Client: The target is a DUF3576 domain-containing protein from a Gemmatimonadales bacterium.

Target sequence: MALSRSHTYLLLLLSFSAGACSGLVAGPESSSVTPVPASRDSAYVRSRRALQGEAFTLDVVDSAGGRLTGTRWPSASAQQGTSAACHVMVALQIQGNRNSSEVTSTSRWVAPGGMSDKAPTVCEKERSEVLDRTAQVLAPPAAP

Starting binder: MRELRRRARVFLDDLRFLGLDDEDLGRRFLAYAAENGLKLGKELEKAVRNAKTIEEALARYLQGSGRSDYQVMRDFHEFLREEQRRAQ

Modelled complex:
Amino acid sequence: MALSRSHTYLLLLLSFSAGACSGLVAGPESSSVTPVPASRDSAYVRSRRALQGEAFTLDVVDSAGGRLTGTRWPSASAQQGTSAACHVMVALQIQGNRNSSEVTSTSRWVAPGGMSDKAPTVCEKERSEVLDRTAQVLAPPAAP
Amino acid sequence: MRELRRRARVFLDDLRFLGLDDEDLGRRFLAYAAENGLKLGKELEKAVRNAKTIEEALARYLQGSGRSDYQVMRDFHEFLREEQRRAQ
């Protein structure tokens, strides 16, 4: 199995020399937990709002099970500017009671094959920053 | 075919990340294929409906689509979003 991955990368490189890119590149999965000082239902609403505020399209919406998944596609400015043309995927699990809850976040980025050597770093930074902003919406820092 | 199955597996792993199990993926993929006019054949469709060969069905779709894996992935995500909107 490991040897076939190496040969697959060589085949992808040959395809890129022909000017066509048909494969996918994915970043590592990242997980975090955000405590929310609010009910499970309130945390779910905040989570949905936070994802929509970051331009995620919601793929799975399951309020009874406390699950939200979504995909954030690159904007036109990301395609023109300093960002790679990659999307971010997120899966949230919301658990808790009437007084406190937590949101478990799992995410990663995916991009078309043939992107520049710097694109994985840019995509990982994008994923991290988007998820950090989402967490701040869920549990904003307390005012001094 | 082995490389196509590998590409389909990477694609499927991405979709399973979002919490869709094989039965749900199979049902939604068959709906997607039908909407896009790609014929998989009755035997393969039956196997996909029973959650047996989604990887092979997706591999055949990717081979026959004339589109990059990323374009198909984006298109399928949009299809899933539209299904959710209709269910609301």

Consultant: All structures and binding effects here are computed rather than measured, and may be mistaken.

Client: Before I order M73I, does it hurt binding?

Consultant: No, it is predicted to be essentially neutral. Binder M73, in helix 5, lies against target L24 and V110. The shorter isoleucine reaches only L24, which appears to be enough. The parent sequence stays.

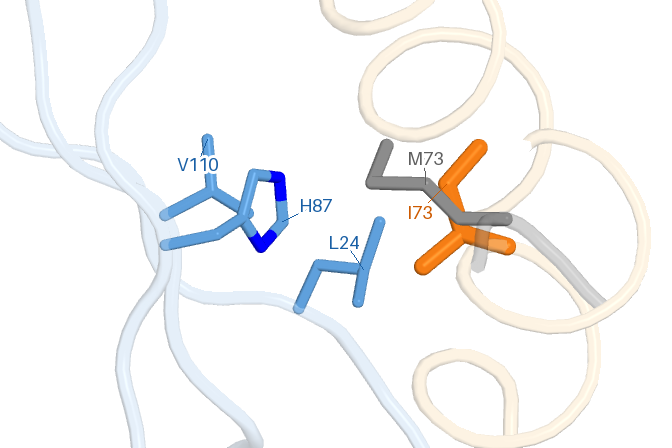
M73I near target L24, H87 and V110, with the old side chain gray, the new one orange and target residues blue. The close-ups each come from a single predicted structure, whose polar contacts are dashed; the text follows the consensus of the predictions, so the two can differ.

Client: Does L18S/H77E weaken or strengthen the association?

Consultant: It weakens it greatly in the prediction, leaving no reliable bound arrangement. Binder L18, in helix 1, touches target D59 and M89, while H77, in helix 5, meets target T71 and W73. A small polar serine and a charged glutamate probably cover these surfaces poorly, though either could be responsible.

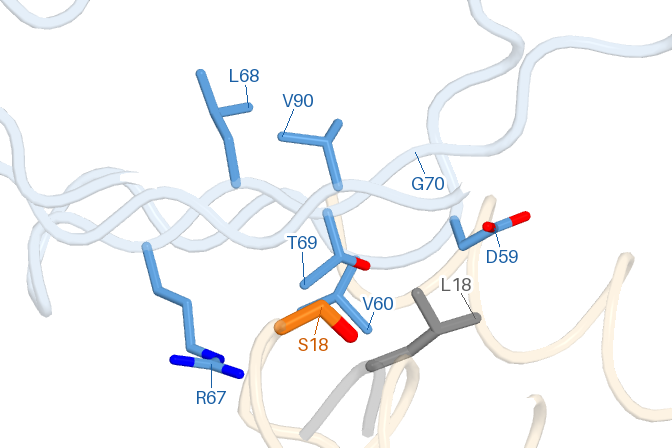
L18S overlaid on the parent's pose, near target D59, V60 and T69.

Client: What is the expected outcome of F17R/D69Y?

Consultant: Likely severely impaired, with no dependable pose. Binder F17, in helix 1, nestles among target E29, M89, V90, T106 and S107, and arginine would put a charge in that snug site. Binder D69, in helix 5, makes a backbone hydrogen bond to target S22, where tyrosine adds bulk. Their effects cannot be separated.

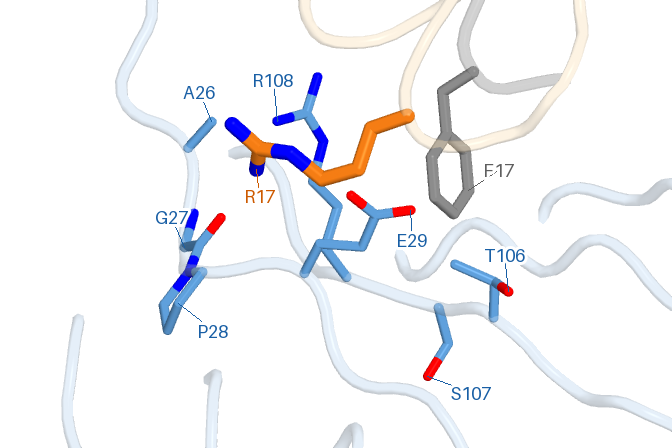
F17R overlaid on the parent's pose, near target E29, T106 and R108.

Client: Summarise the binding consequence of V10F/D69P.

Consultant: Predicted binding is about unaltered. In helix 1, F10 extends valine's contact with target L24 to V25, A26 and V110. Proline lacks a backbone NH, and P69 loses the bond to target S22 and all steady contact. Gains may offset losses, so the parent sequence stands.

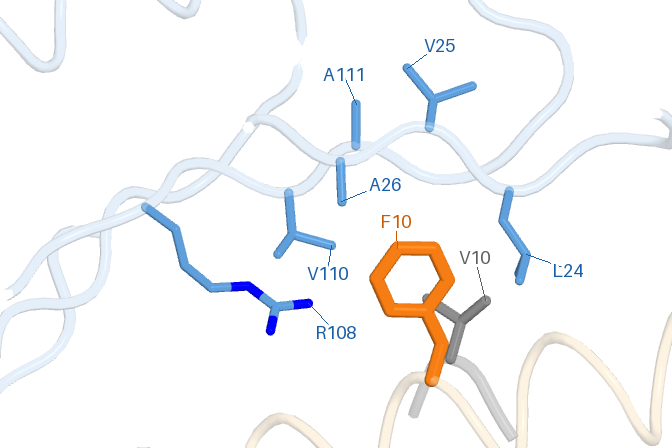
V10F near target L24, V25, A26 and V110, with the old binder overlaid on the new pose.

Client: My colleague thinks L18M/D69G/Y70N binds more poorly than the parent sequence. Is that so?

Consultant: Yes, much more poorly by prediction, and no convincing complex forms. Binder Y70, in helix 5, contacts target L24, W73, H87, V110, A111 and P112, and hydrogen bonds to H87. Asparagine cannot fill that space, although a more flexible methionine at 18 or a helix-loosening glycine at 69 may also contribute.

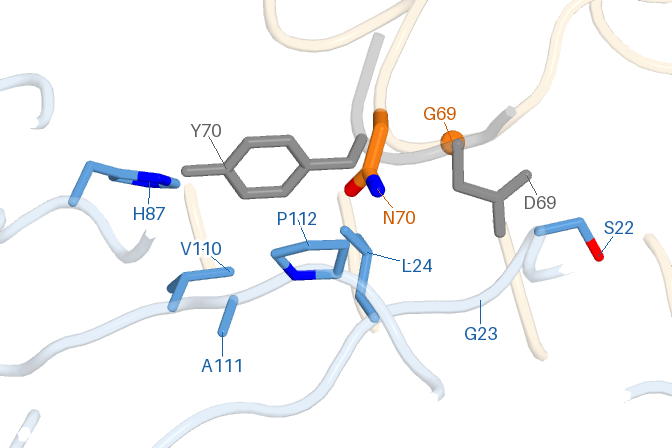
Y70N and D69G overlaid on the parent's pose, near target S22, L24, H87 and P112.

Client: Would ordering R74V/Q84Y cost me any binding?

Consultant: Yes, predicted binding suffers. Both sit in helix 5. V74 still touches target W73, as arginine does, and Y84 remains at the fringe near target D59. However, binder S68 and D69 lose packing with target S22, and Y70 with target W73, suggesting a subtle shift in seating.

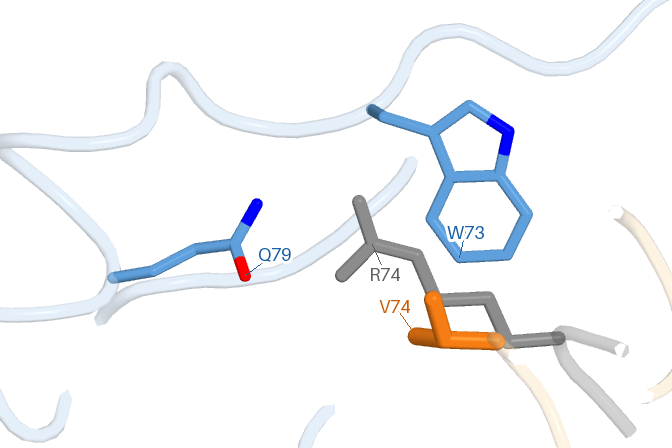
R74V beside target W73 and Q79.

Client: Is the association weaker or stronger with L18Y/R74L?

Consultant: Weaker, as modelled, and its placement is uncertain. Tyrosine may be too bulky for binder L18's spot by target D59 and M89. Leucine also removes the arginine whose long, charged side chain suits the aromatic face of target W73. Neither mutation is isolated.

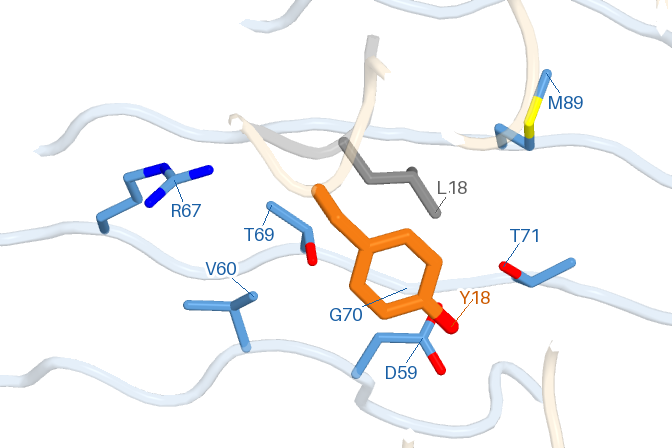
L18Y among target D59, T69, T71 and M89.

Client: Report the expected outcome of D14N/D69R.

Consultant: Likely heavily impaired, without a trustworthy pose. Binder D14, in helix 1, touches target M89 and forms a salt bridge with R108, which neutral asparagine cannot keep. Arginine at 69 brings length and opposite charge to the target's S22–L24 stretch. Either change could matter.

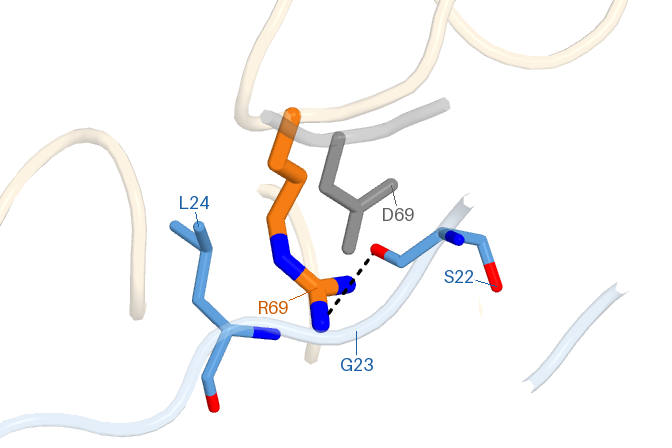
D69R beside target S22, G23 and L24.

Client: Sum up what F17E/L20M/Y70L does to binding.

Consultant: Predicted binding is sharply reduced, and the binder finds no settled position. Both broadly contacting aromatic rings, F17 and Y70, disappear, which probably matters more than the mild swap at loop residue L20 beside target V60. That is an inference, since all three change together.

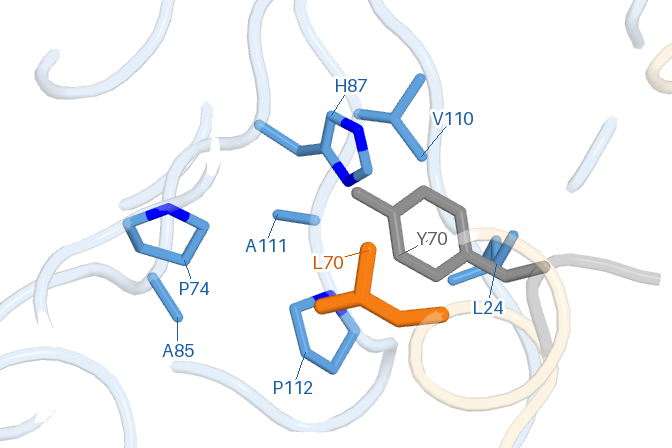
Y70L near target L24, H87, V110 and P112.

Client: Is my colleague right that D69E/Y70T binds less well than the parent sequence?

Consultant: Yes, the prediction is far poorer, with no credible docking. Glutamate keeps the charge at 69, whereas threonine cannot span the distance from target L24 to H87 and P112 as tyrosine does. I suspect the loss of Y70, without proof.

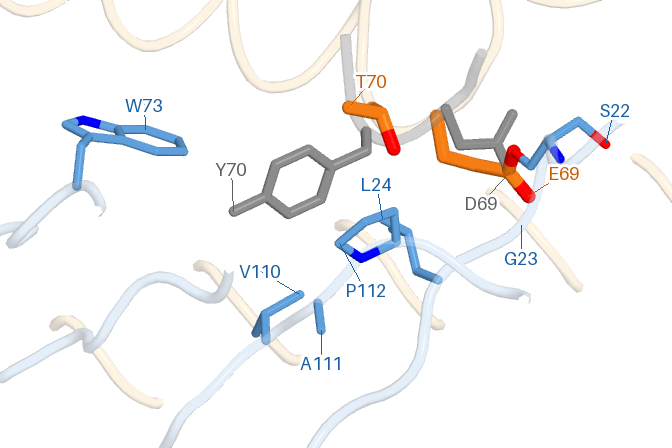
Y70T and D69E overlaid on the parent's pose, near target S22, L24, W73 and P112.

Client: Before E3I/S68V goes on the order sheet, does it harm binding?

Consultant: Yes, it is predicted to, and the pose becomes unreliable. Binder E3, in helix 1, has no lasting target contact, while loop residue S68 rests against target S22. Branched valine might crowd that spot or disturb the start of helix 5, but E3I cannot be excluded.

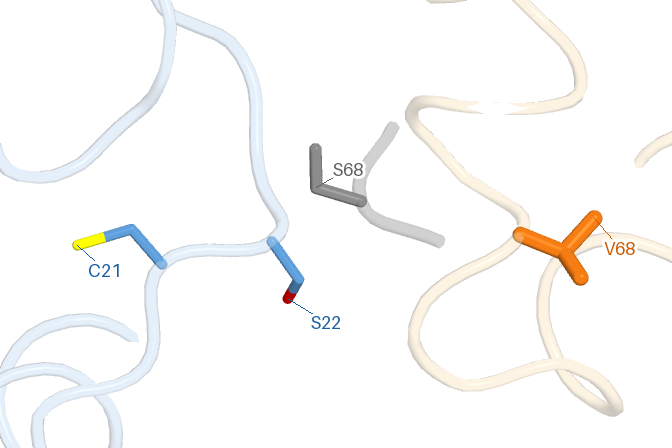
S68V overlaid on the parent's pose, beside target C21 and S22.

Client: Does F11R/R81A loosen or tighten the association?

Consultant: It loosens it in the model. R11, in helix 1, engages target L24, which phenylalanine only grazes, and position 81, in helix 5, trades target T57 for D59. Binder H77 and Q88 gain hydrogen bonds, but D69's backbone bond to target S22 goes, as do contacts from binder L18 and S68. The new contacts apparently do not compensate.

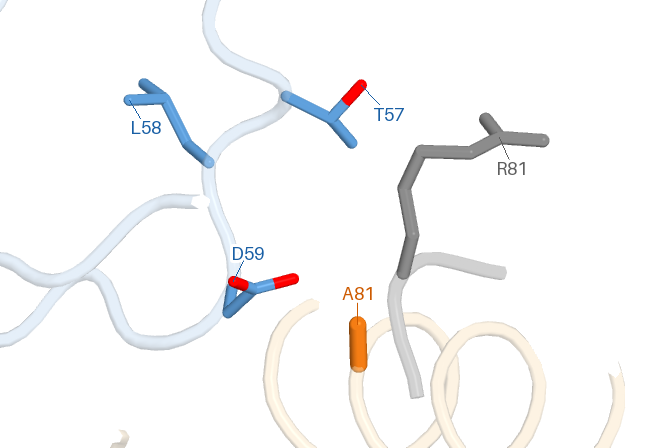
R81A near target T57, L58 and D59.

Client: What should I expect from L38V/Q84N?

Consultant: Likely improved binding, so this becomes the parent sequence. Loop position 38 has no steady target contact before or after, and position 84 merely brushes target D59, having also skimmed L58 and V60 as glutamine. The contacts do not explain the gain.

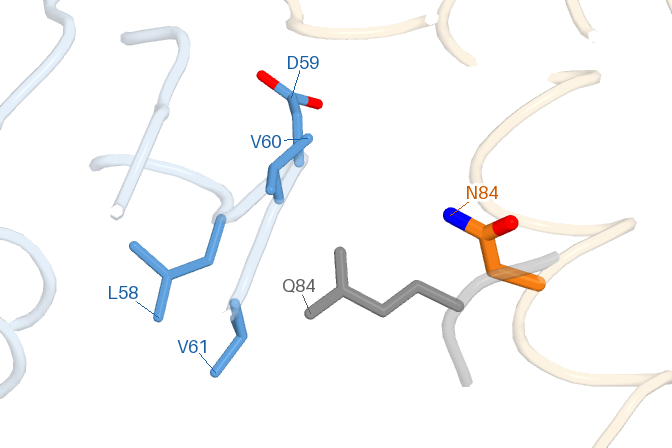
Q84N near target L58, D59 and V60.

Client: Summarise the effect of V10E.

Consultant: Essentially unaltered binding is predicted. Glutamate only skims target L24, where valine makes hydrophobic contact, and binder F11 also loses L24. Meanwhile, binder D14 regains its salt bridge with target R108, perhaps balancing this. The mutation is not kept at this step.

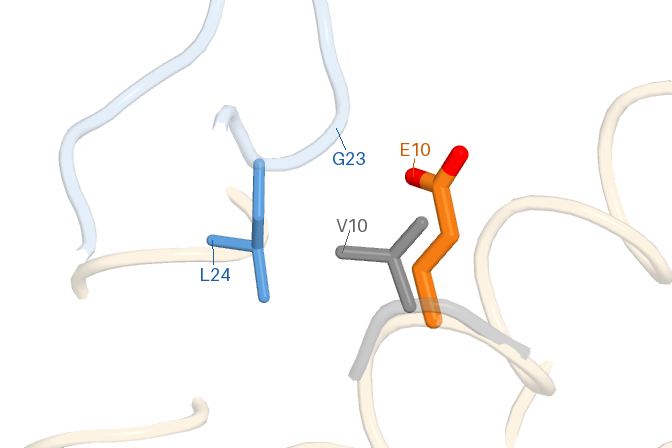
V10E beside target G23 and L24.

Client: My colleague expects R7Q/G19D to bind worse than the parent sequence. Do you agree?

Consultant: Yes, it is predicted to be far worse, with no well-defined complex. Binder R7, in helix 1, hydrogen bonds to target S22, which shorter glutamine may not reach. Loop residue G19 lies just by target R67, and aspartate could restrict a turn that needs glycine's flexibility. Both explanations are tentative.

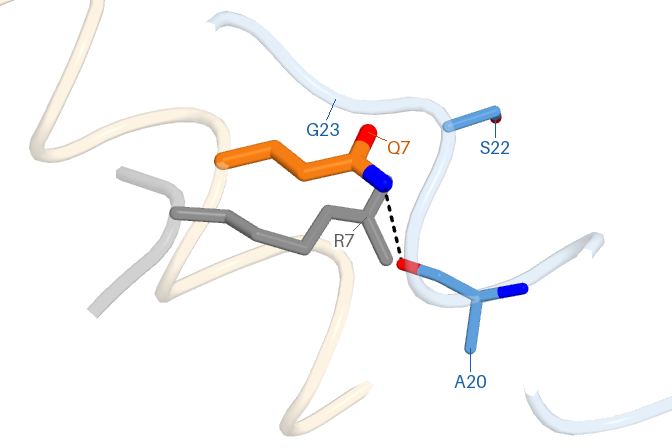
R7Q near target A20, S22 and G23.

Client: If I order D14Y/M73I/N84Q, does binding suffer?

Consultant: No, it is predicted to improve, giving a new parent sequence. Y14 keeps aspartate's hydrogen bond to target H87 and its contact with M89, where a ring may fit better. I73 retains target L24, and the restored Q84 makes no steady contact. Binder L20 takes up target D59 as L18 leaves it, and V10 and F11 slip off target L24. M73I looks neutral in the starting binder, making Y14 a plausible but unproven source.

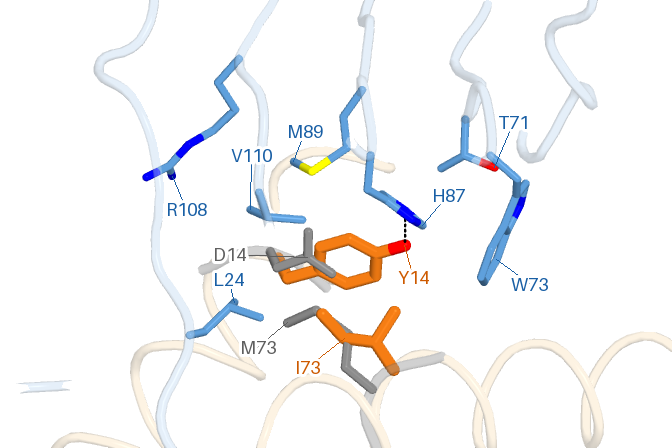
D14Y and M73I near target L24, H87, M89 and R108.

Client: In this parent sequence, does V10E weaken or strengthen the association?

Consultant: It strengthens it in the prediction and is carried forward. Binder V10 now hardly reaches target L24, so little is lost when E10 makes no steady contact. Binder L18 gains target T69, and Y70 and I73 gain target W73, although Y70's hydrogen bond to H87 goes. The benefit seems indirect and, given the earlier neutral result, dependent on the surrounding sequence.

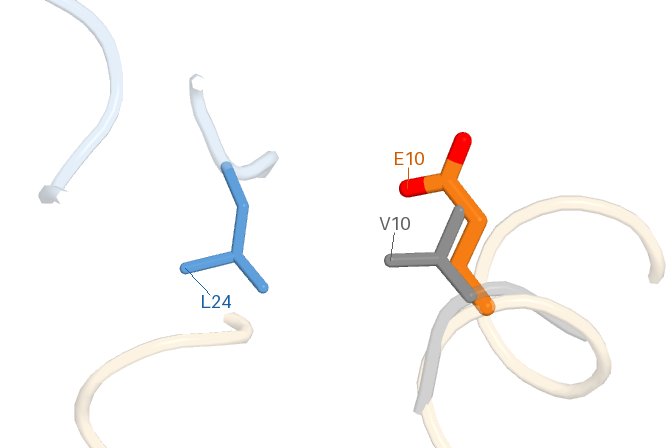
V10E near target L24.

Client: Give the expected outcome of R74A/H77Y.

Consultant: Likely badly impaired, with no secure binding mode. Binder R74 and H77 both lean on target W73, and H77 also on T71. Alanine removes most of one contact surface while tyrosine may overcrowd the other, so the cause stays open.

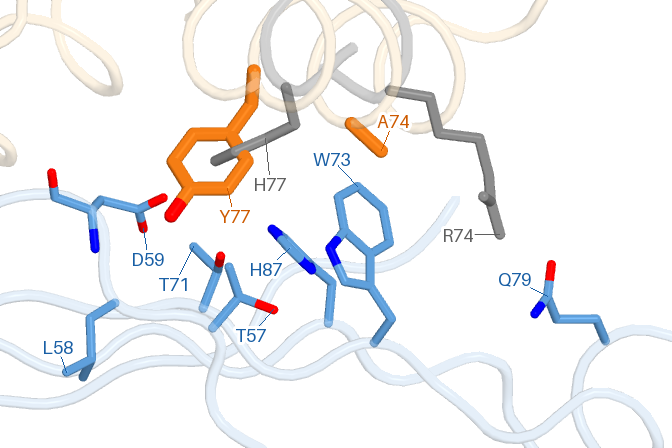
H77Y and R74A overlaid on the parent's pose, near target D59, T71 and W73.

Client: And the binding consequence of Y70L?

Consultant: Greatly reduced binding is predicted, with no believable pose. This step isolates binder Y70, which contacts target L24, W73, H87, A111 and P112. Leucine is hydrophobic too, so the site probably needs the ring's size and flat shape, consistent with the asparagine and threonine variants.

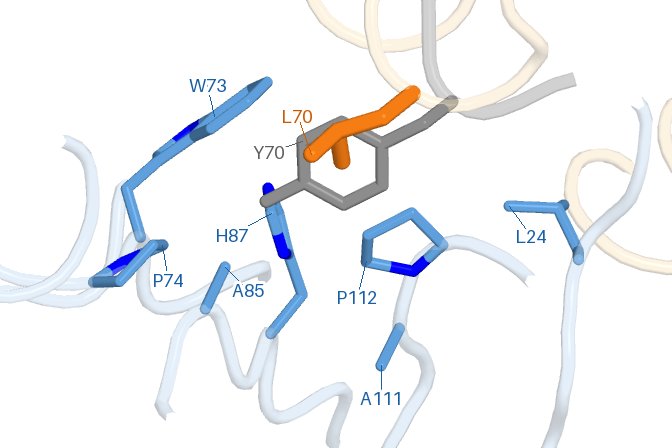
Y70L among target L24, W73, H87, A111 and P112.

Client: Which design comes out best overall?

Consultant: The one carrying V10E/D14Y/L38V/M73I, with position 84 back to glutamine. It is predicted to bind far better than the start, through a confidently modelled interface.

Final binder: MRELRRRAREFLDYLRFLGLDDEDLGRRFLAYAAENGVKLGKELEKAVRNAKTIEEALARYLQGSGRSDYQVIRDFHEFLREEQRRAQ

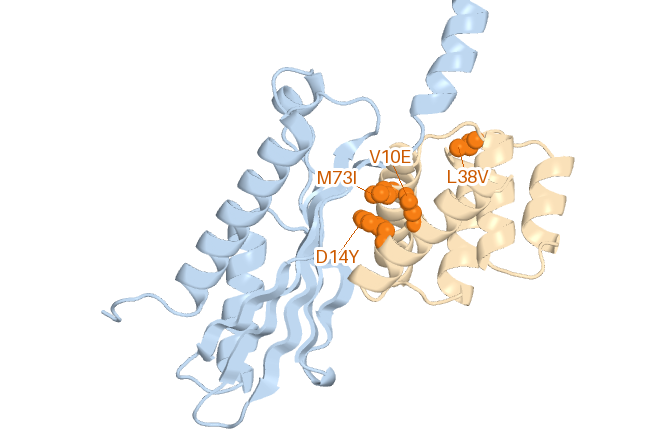
The whole final complex, with the target pale blue, the binder pale orange and side chains differing from the start as orange spheres.

Client: What does this target want from a binder?

Consultant: The predictions favor two aromatic anchors. Binder Y70, against target L24, W73, H87, A111 and P112, has the clearest support. Binder F17 fills the site around target M89, V90 and T106–R108, though it changes only alongside other mutations. Tyrosine also suits position 14, hydrogen bonding to target H87 and covering M89.

Around these, they favor binder leucines at 18 and 20 against target T69, T71, D59 and V60, a medium hydrophobic residue at 73 by target L24, and R74 and H77 on target W73. Binder S68 and D69 hold the target's S22–L24 stretch, although proline at 69 is tolerated alongside V10F. Position 10 accepts varied chemistry, with glutamate preferred once Y14 and I73 are present.

Avoid smaller, nonaromatic residues at 70 and, on the less certain evidence of combined mutations, charge at 17 and replacements for R7, L18, G19, S68, R74 or H77.